The target was TonB C-terminal domain-containing protein.

Target sequence: MHLIDRIQPNYPPIARAVGVQGQVILRAIISRQGTIANLQVVSGHPMLVKAAVDAVKQWRYRPYVLNGQPVEVETQITVNFLLSGG

Starting nanobody, numbered sequentially along the chain: QVQLQESGGGLVQPGGSLRLSCAASGDFDSIKLIGWYRQAPGHQRELVAVKLTDGFEYYTESVKGRFTISRDNARKMVYLQMNSLKPEDTAVYYCNASSTYDGPGDDDEDNYWGQGTQVTVSS

Folding the sequences together gives this model.
């Protein structure tokens, strides 16, 4: 799967202020057009989840082609929040 | 909707204690994040403490070990226990509540504020 338009999440100011870091793990369907559909949160710190979701909703992938036809693909997406690099 | 009203502020000597209370009305069960902020004259409002419904707590360094944030869901109350008070703690203290984990930042309609209570630490 090739990510072609990746919007960086905005580190939530309150999470930065209190020192919250970590991973947000999401499950999504990549549509036939390469857009994000059916986005679900699998895990993540409550202060980070909305920022991850808001960014990932805007992501675009190259459509996955099987036997010459674009198809939907279920995937797991990991978004990292690190204070030294965002 | 949630409305917040602080009480318990006052004049106290250095080394003393105060307990601030914040009475909530409305849909307190929807609140995910509670906090206390303070503002001294000539300064910006600063974060003092945060507590999330999952038990996560944060304290700014200058109050760590002296202040304790708590929440009583049955009474719809938010508290700040302030021990070993110092003159530097003198400020108006504001109760904050949010129905999201985003906290205050922008003019977010999911964030609620009290009107503040004055704490003065002085000999």
């Amino acid at each position: 799967m090739h990510l072609i338009d990746r919007i960086q999440p905005n580190y939530p100011p309150i999470a930065r202020a209190v020192g919250v870091q970590g991973q947000v793990i999401l499950r999504a369907i990549i549509s036939r057009q390469g857009t994000i559909a059916n986005l679900q949160v699998v895990s993540g710190h409550p202060m980070l989840v909305k920022a991850a979701v808001d960014a990932v909703k805007q992501w675009r992938y190259r459509p996955y082609v099987l036997n010459g036809q674009p198809v939907e693909v279920e995937t797991q997406i990991t978004v990292n929040f690190l204070l030294s690099g965002g | 909707q949630v409305q917040l009203q602080e009480s318990g502020g006052g004049l106290v000597q250095p080394g003393g204690s105060l307990r601030l209370s914040c009475a909530a009305s409305g849909d307190f069960d929807s609140i995910k994040l509670i906090g206390w902020y303070r503002q001294a004259p000539g300064h910006q409002r600063e974060l003092v403490a945060v507590k999330l419904t999952d038990g996560f707590e944060y304290y700014t360094e200058s109050v760590k070990g002296r202040f304790t944030i708590s929440r009583d869901n049955a009474r719809k109350m938010v508290y700040l226990q302030m021990n070993s008070l110092k003159p530097e703690d003198t400020a108006v203290y504001y109760c904050n509540a949010s129905s999201t984990y985003d906290g205050p930042g922008d003019d977010d309609e999911d964030n609620y504020w009290g009107q503040g209570t004055q704490v003065t630490v002085s000999s």

All structures and binding outcomes here were predicted by computation, and none was measured.

The first variant, Y101I in the binder's CDR3, was expected to be a weaker binder than the starting sequence. The tyrosine had rested against the target's P46 and M47, but with isoleucine the model could not place the nanobody reliably. Those target residues are nonpolar, so hydrophobicity alone was evidently not enough at this position.

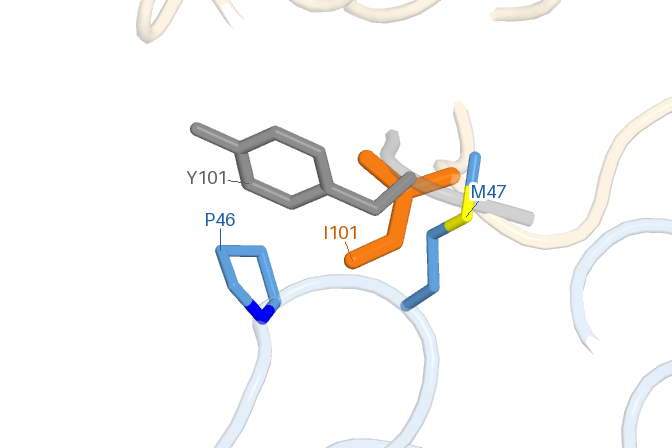
Y101I beside the target's P46 and M47, with the old side chain in gray, the new one in orange and target residues in blue. Here and below, any dashes link polar atoms that lie close in one sampled model; a bond that most other predictions lack is treated as absent in the text.

Y58V, in CDR2, also came out behind in the prediction. Y58 had covered the target's V18, and the valine variant had no dependable binding geometry. A short, branched side chain probably could not replace the broad face of a ring.

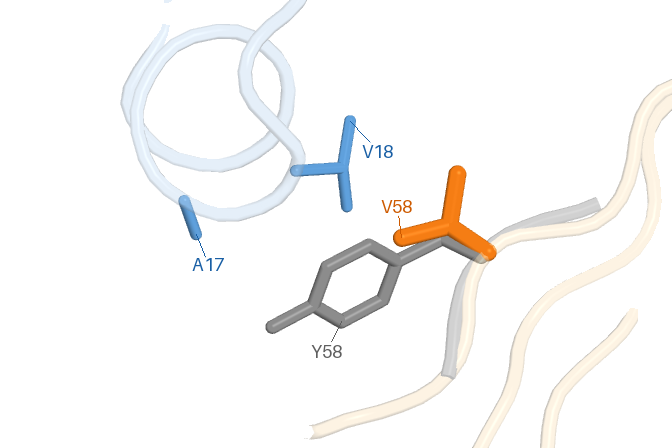
Y58V laid onto the earlier design's pose, near the target's A17 and V18.

With F56Y, also in CDR2, the nanobody was less likely to bind, by the model. F56 had lain against the target's V18 and V20, whereas the tyrosine variant's placement was uncertain. The swap added only a hydroxyl, which may have been costly to bury in these greasy surroundings.

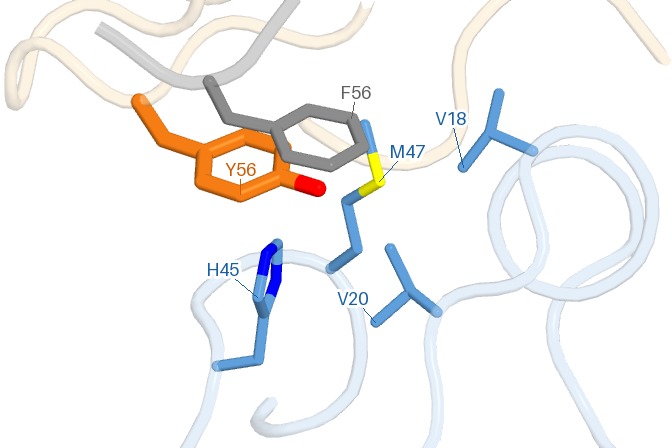
F56Y with the target's V18, V20, H45 and M47.

The CDR3 swap G103R gave a weaker predicted binder. The glycine had only grazed the target's I14, and no reliable complex emerged with arginine. The loop may have needed the compactness or backbone freedom of glycine.

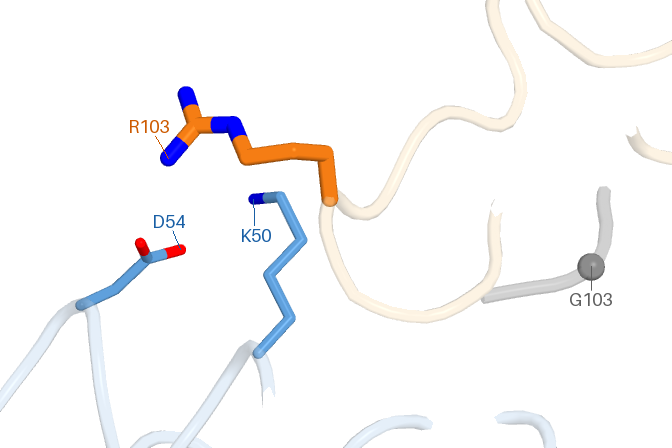
G103R laid onto the earlier design's pose, near the target's K50 and D54.

F56I fell behind the starting sequence in the prediction. Where phenylalanine had met the target's V18 and V20, isoleucine left the binding arrangement unresolved. Since it kept the nonpolar character, the loss suggested a need for aromatic shape or reach.

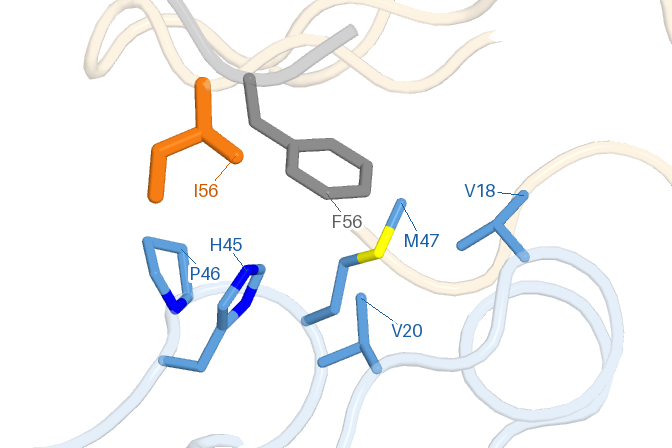
F56I among the target's V18, V20, H45, P46 and M47.

Made together, F56W and Y58H left predicted binding about level. W56 retained the target's V18 and V20 and extended to H45 and M47, while H58 stayed on V18. Rings at both positions were tolerated, though a gain from one could have masked a loss from the other. Neither swap was kept at this stage.

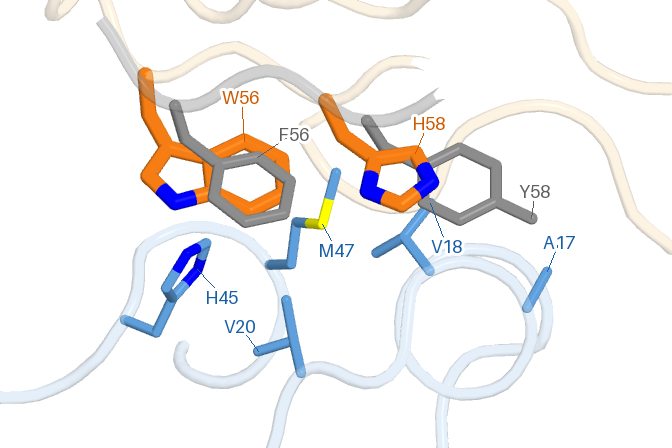
F56W and Y58H with the target's A17, V18, V20, H45 and M47.

Y101A was expected to be a stronger binder and became the parent sequence. Alanine kept the contact with the target's P46 and gave up M47. Elsewhere, the binder's F56 reached M47, and its framework residues L47 and V50 met the target's I14. Removing bulk apparently let the surfaces settle together differently, which the larger, branched isoleucine may not have allowed.

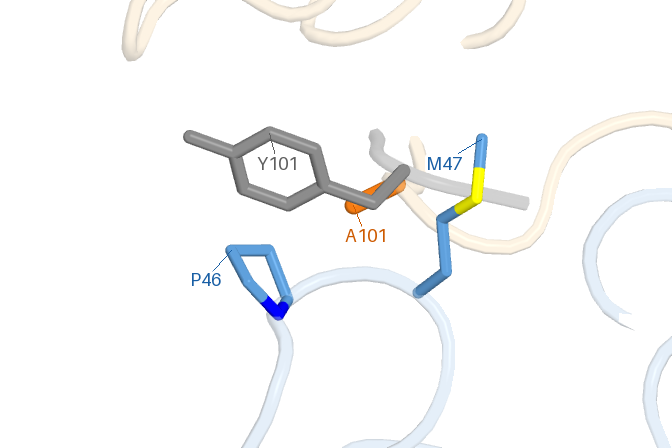
Y101A beside the target's P46 and M47.

On this parent sequence, G103S was far less likely to bind, by the model. Glycine's glancing touch on the target's I14 gave way to a complex that could not be modelled with confidence. That both serine and arginine fared badly pointed to a backbone conformation or tight space suited to glycine.

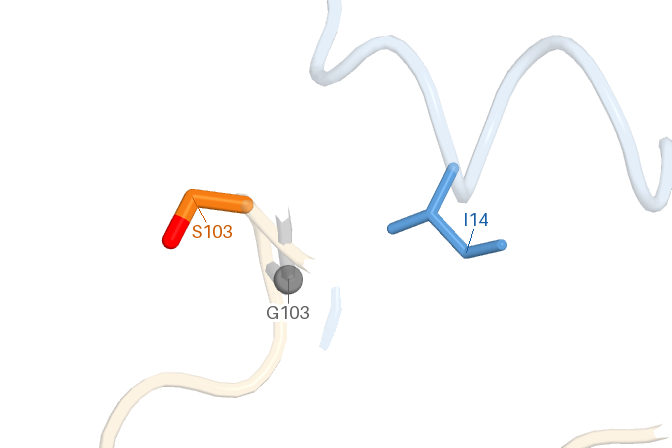
G103S near the target's I14.

D54M, in the binder's CDR2, made little difference to the prediction and was not retained. Aspartate had brushed the target's P46, and methionine leaned on it more fully. A nonpolar chain is a reasonable partner for proline, but the extra contact brought no evident benefit.

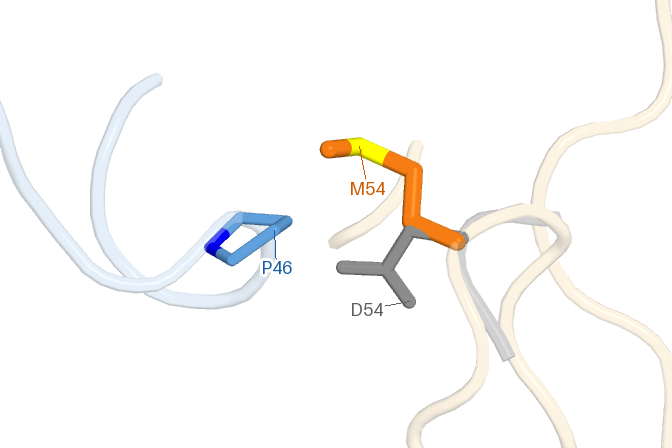
D54M beside the target's P46.

Y58W came out ahead in the prediction and joined the parent sequence. Like tyrosine, tryptophan sat against the target's V18, so the gain involved no new partner. Its larger ring system plausibly covered that valine better, consistent with the poor showing of a small aliphatic residue here.

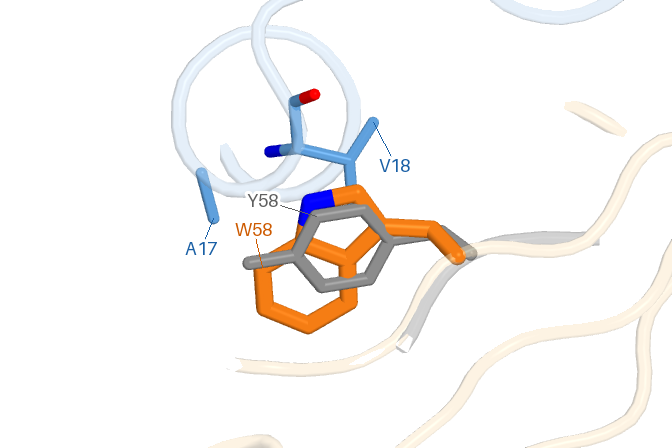
Y58W with the target's A17 and V18.

F56W on its own was expected to bind about as well as the parent sequence, which stayed unchanged. The indole preserved phenylalanine's contacts with the target's V18, V20 and M47 and added H45. There was room for the larger ring, but wider coverage alone gave no clear advantage.

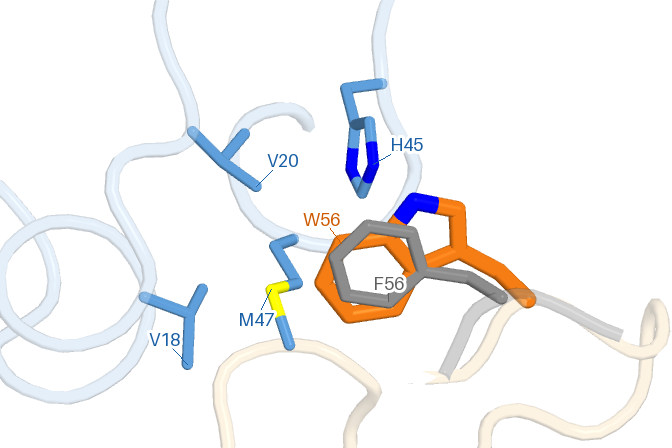
F56W with the target's V18, V20, H45 and M47.

The paired CDR2 swaps L52F and F56L produced a much weaker predicted binder. L52 had rested on the target's M47, and F56 on V18, V20 and M47. With the ring and the leucine exchanged, no trustworthy pose remained. Crowding at 52, loss of the aromatic face at 56, or both could have been responsible.

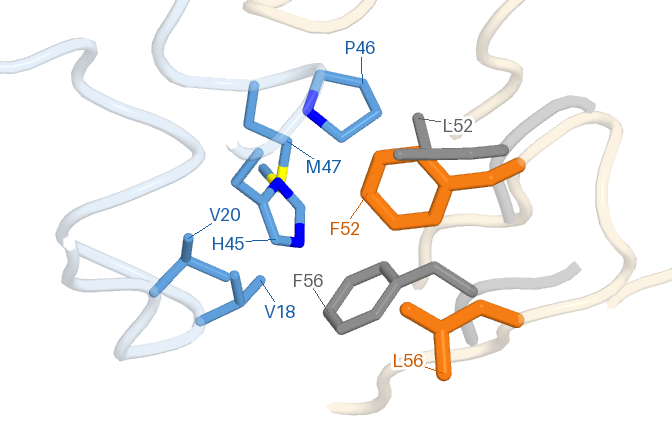
L52F and F56L among the target's V18, V20, H45, P46 and M47.

By the model, the CDR3 variant D102I was less likely to bind. Isoleucine touched the same target residues as aspartate, P12, M47 and K50, but the binder's V50 lost contact with the target's I14. The branched, uncharged side chain may have shifted the loop or removed a favorable polar environment.

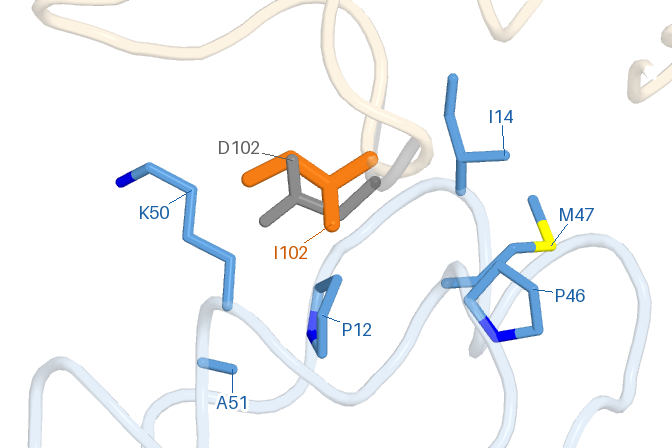
D102I with the target's P12, I14, P46, M47, K50 and A51.

L33F in CDR1, combined with F56W, was expected to be a stronger binder, and both swaps entered the parent sequence. F33 took over leucine's contact with the target's I14. W56 lay against V18, V20, H45 and M47 and now formed a hydrogen bond to H45. Meanwhile, the binder's L47 and V50 left I14, and its D102 left the target's K50. Because F56W alone had been neutral, the gain seemed to require L33F, but whether that swap worked independently or together with the tryptophan was not established.

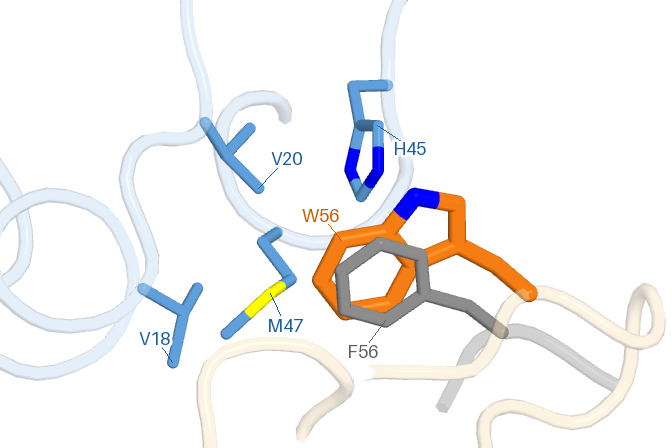
F56W, one of the variant's two swaps, with the target's V18, V20, H45 and M47.

P104G, in CDR3, came out ahead in the prediction and was carried forward. Proline had pressed against the target's I14, which glycine only skimmed. Reduced contact did not itself explain the gain, but releasing proline's backbone constraint may have let the loop fit more comfortably.

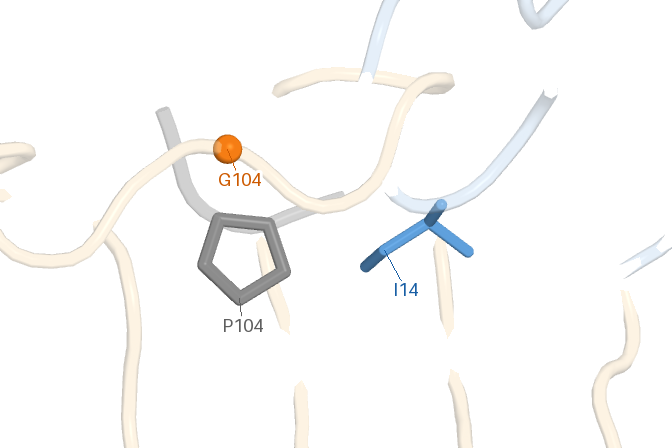
P104G near the target's I14.

The CDR1 variant I34V was about as likely to bind as the parent sequence, by the model, and was set aside. Neither residue made a persistent contact with the target, so trimming this side chain probably left the binding surface much as it was.

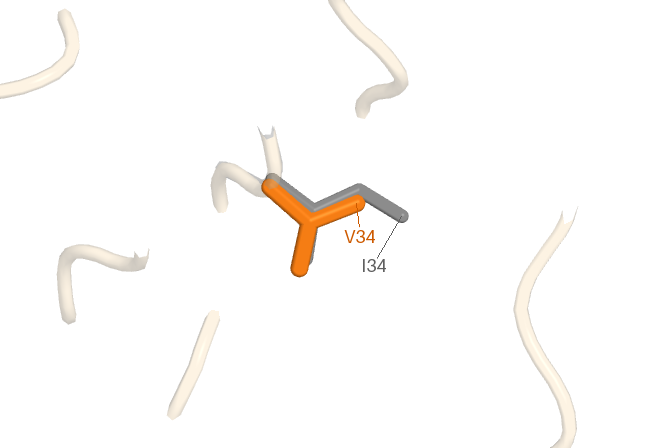
I34V, with no target residue close enough to be drawn.

D102L dropped far behind in the prediction. Leucine kept aspartate's contacts with the target's P12 and M47 and added I14, while the binder's F33 gained M47. These additions did not account for the decline. Taken with D102I, the result suggested that aspartate's charge or its influence on loop shape mattered more than nonpolar coverage.

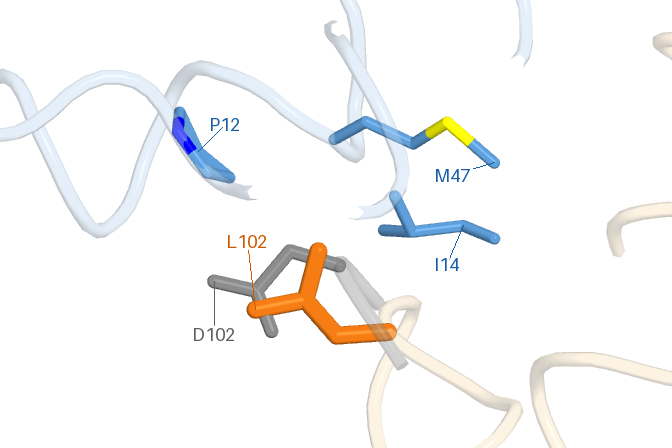
D102L with the target's P12, I14 and M47.

Predicted binding was essentially unchanged by T100N in CDR3, and the parent sequence kept its threonine. That residue had scarcely reached the target's K50, whereas asparagine lay against it. Either small polar side chain seemed acceptable beside the lysine.

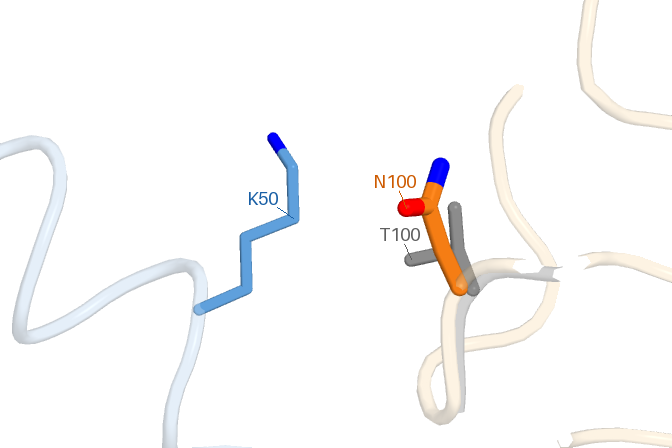
T100N beside the target's K50.

L52G was expected to be a far weaker binder. In the parent sequence, L52 bridged the target's P46 and M47, and without its side chain the model found no convincing placement. Glycine probably left a gap over this nonpolar patch and may also have loosened CDR2.

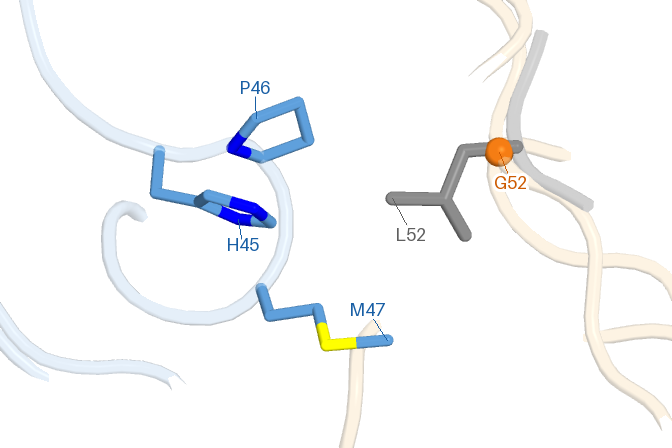
L52G near the target's H45, P46 and M47.

The best design overall carried L33F, F56W, Y58W, Y101A and P104G. It came out far ahead of the starting nanobody in the prediction, with a confidently modelled interface.

Final sequence: QVQLQESGGGLVQPGGSLRLSCAASGDFDSIKFIGWYRQAPGHQRELVAVKLTDGWEWYTESVKGRFTISRDNARKMVYLQMNSLKPEDTAVYYCNASSTADGGGDDDEDNYWGQGTQVTVSS

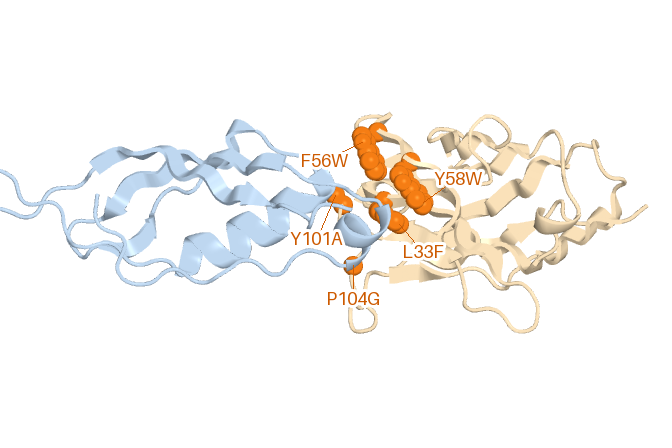
The whole final complex, with the target in pale blue, the binder in pale orange and side chains that differ from the start as orange spheres.

For this target, the predictions favored aromatic and aliphatic side chains fitted to a largely nonpolar surface. In the final model, the binder's F33 covered the target's I14, and L52 spanned P46 and M47. W56 lay on the target's V20, H45 and M47, with a hydrogen bond to H45, while W58 covered V18 and hydrogen-bonded to its backbone. In CDR3, the preference was for a small alanine at 101 against the target's P46, aspartate at 102 against P12 and M47, and glycines at 103 and 104.

The predictions disfavored removing the leucine side chain at binder position 52, tyrosine or isoleucine at 56, valine at 58, and isoleucine at 101. They also argued against hydrophobic replacements for the binder's D102 and against giving G103 a side chain. Added contact was a poor guide by itself, and the favored design paired broad rings in CDR1 and CDR2 with small residues in CDR3.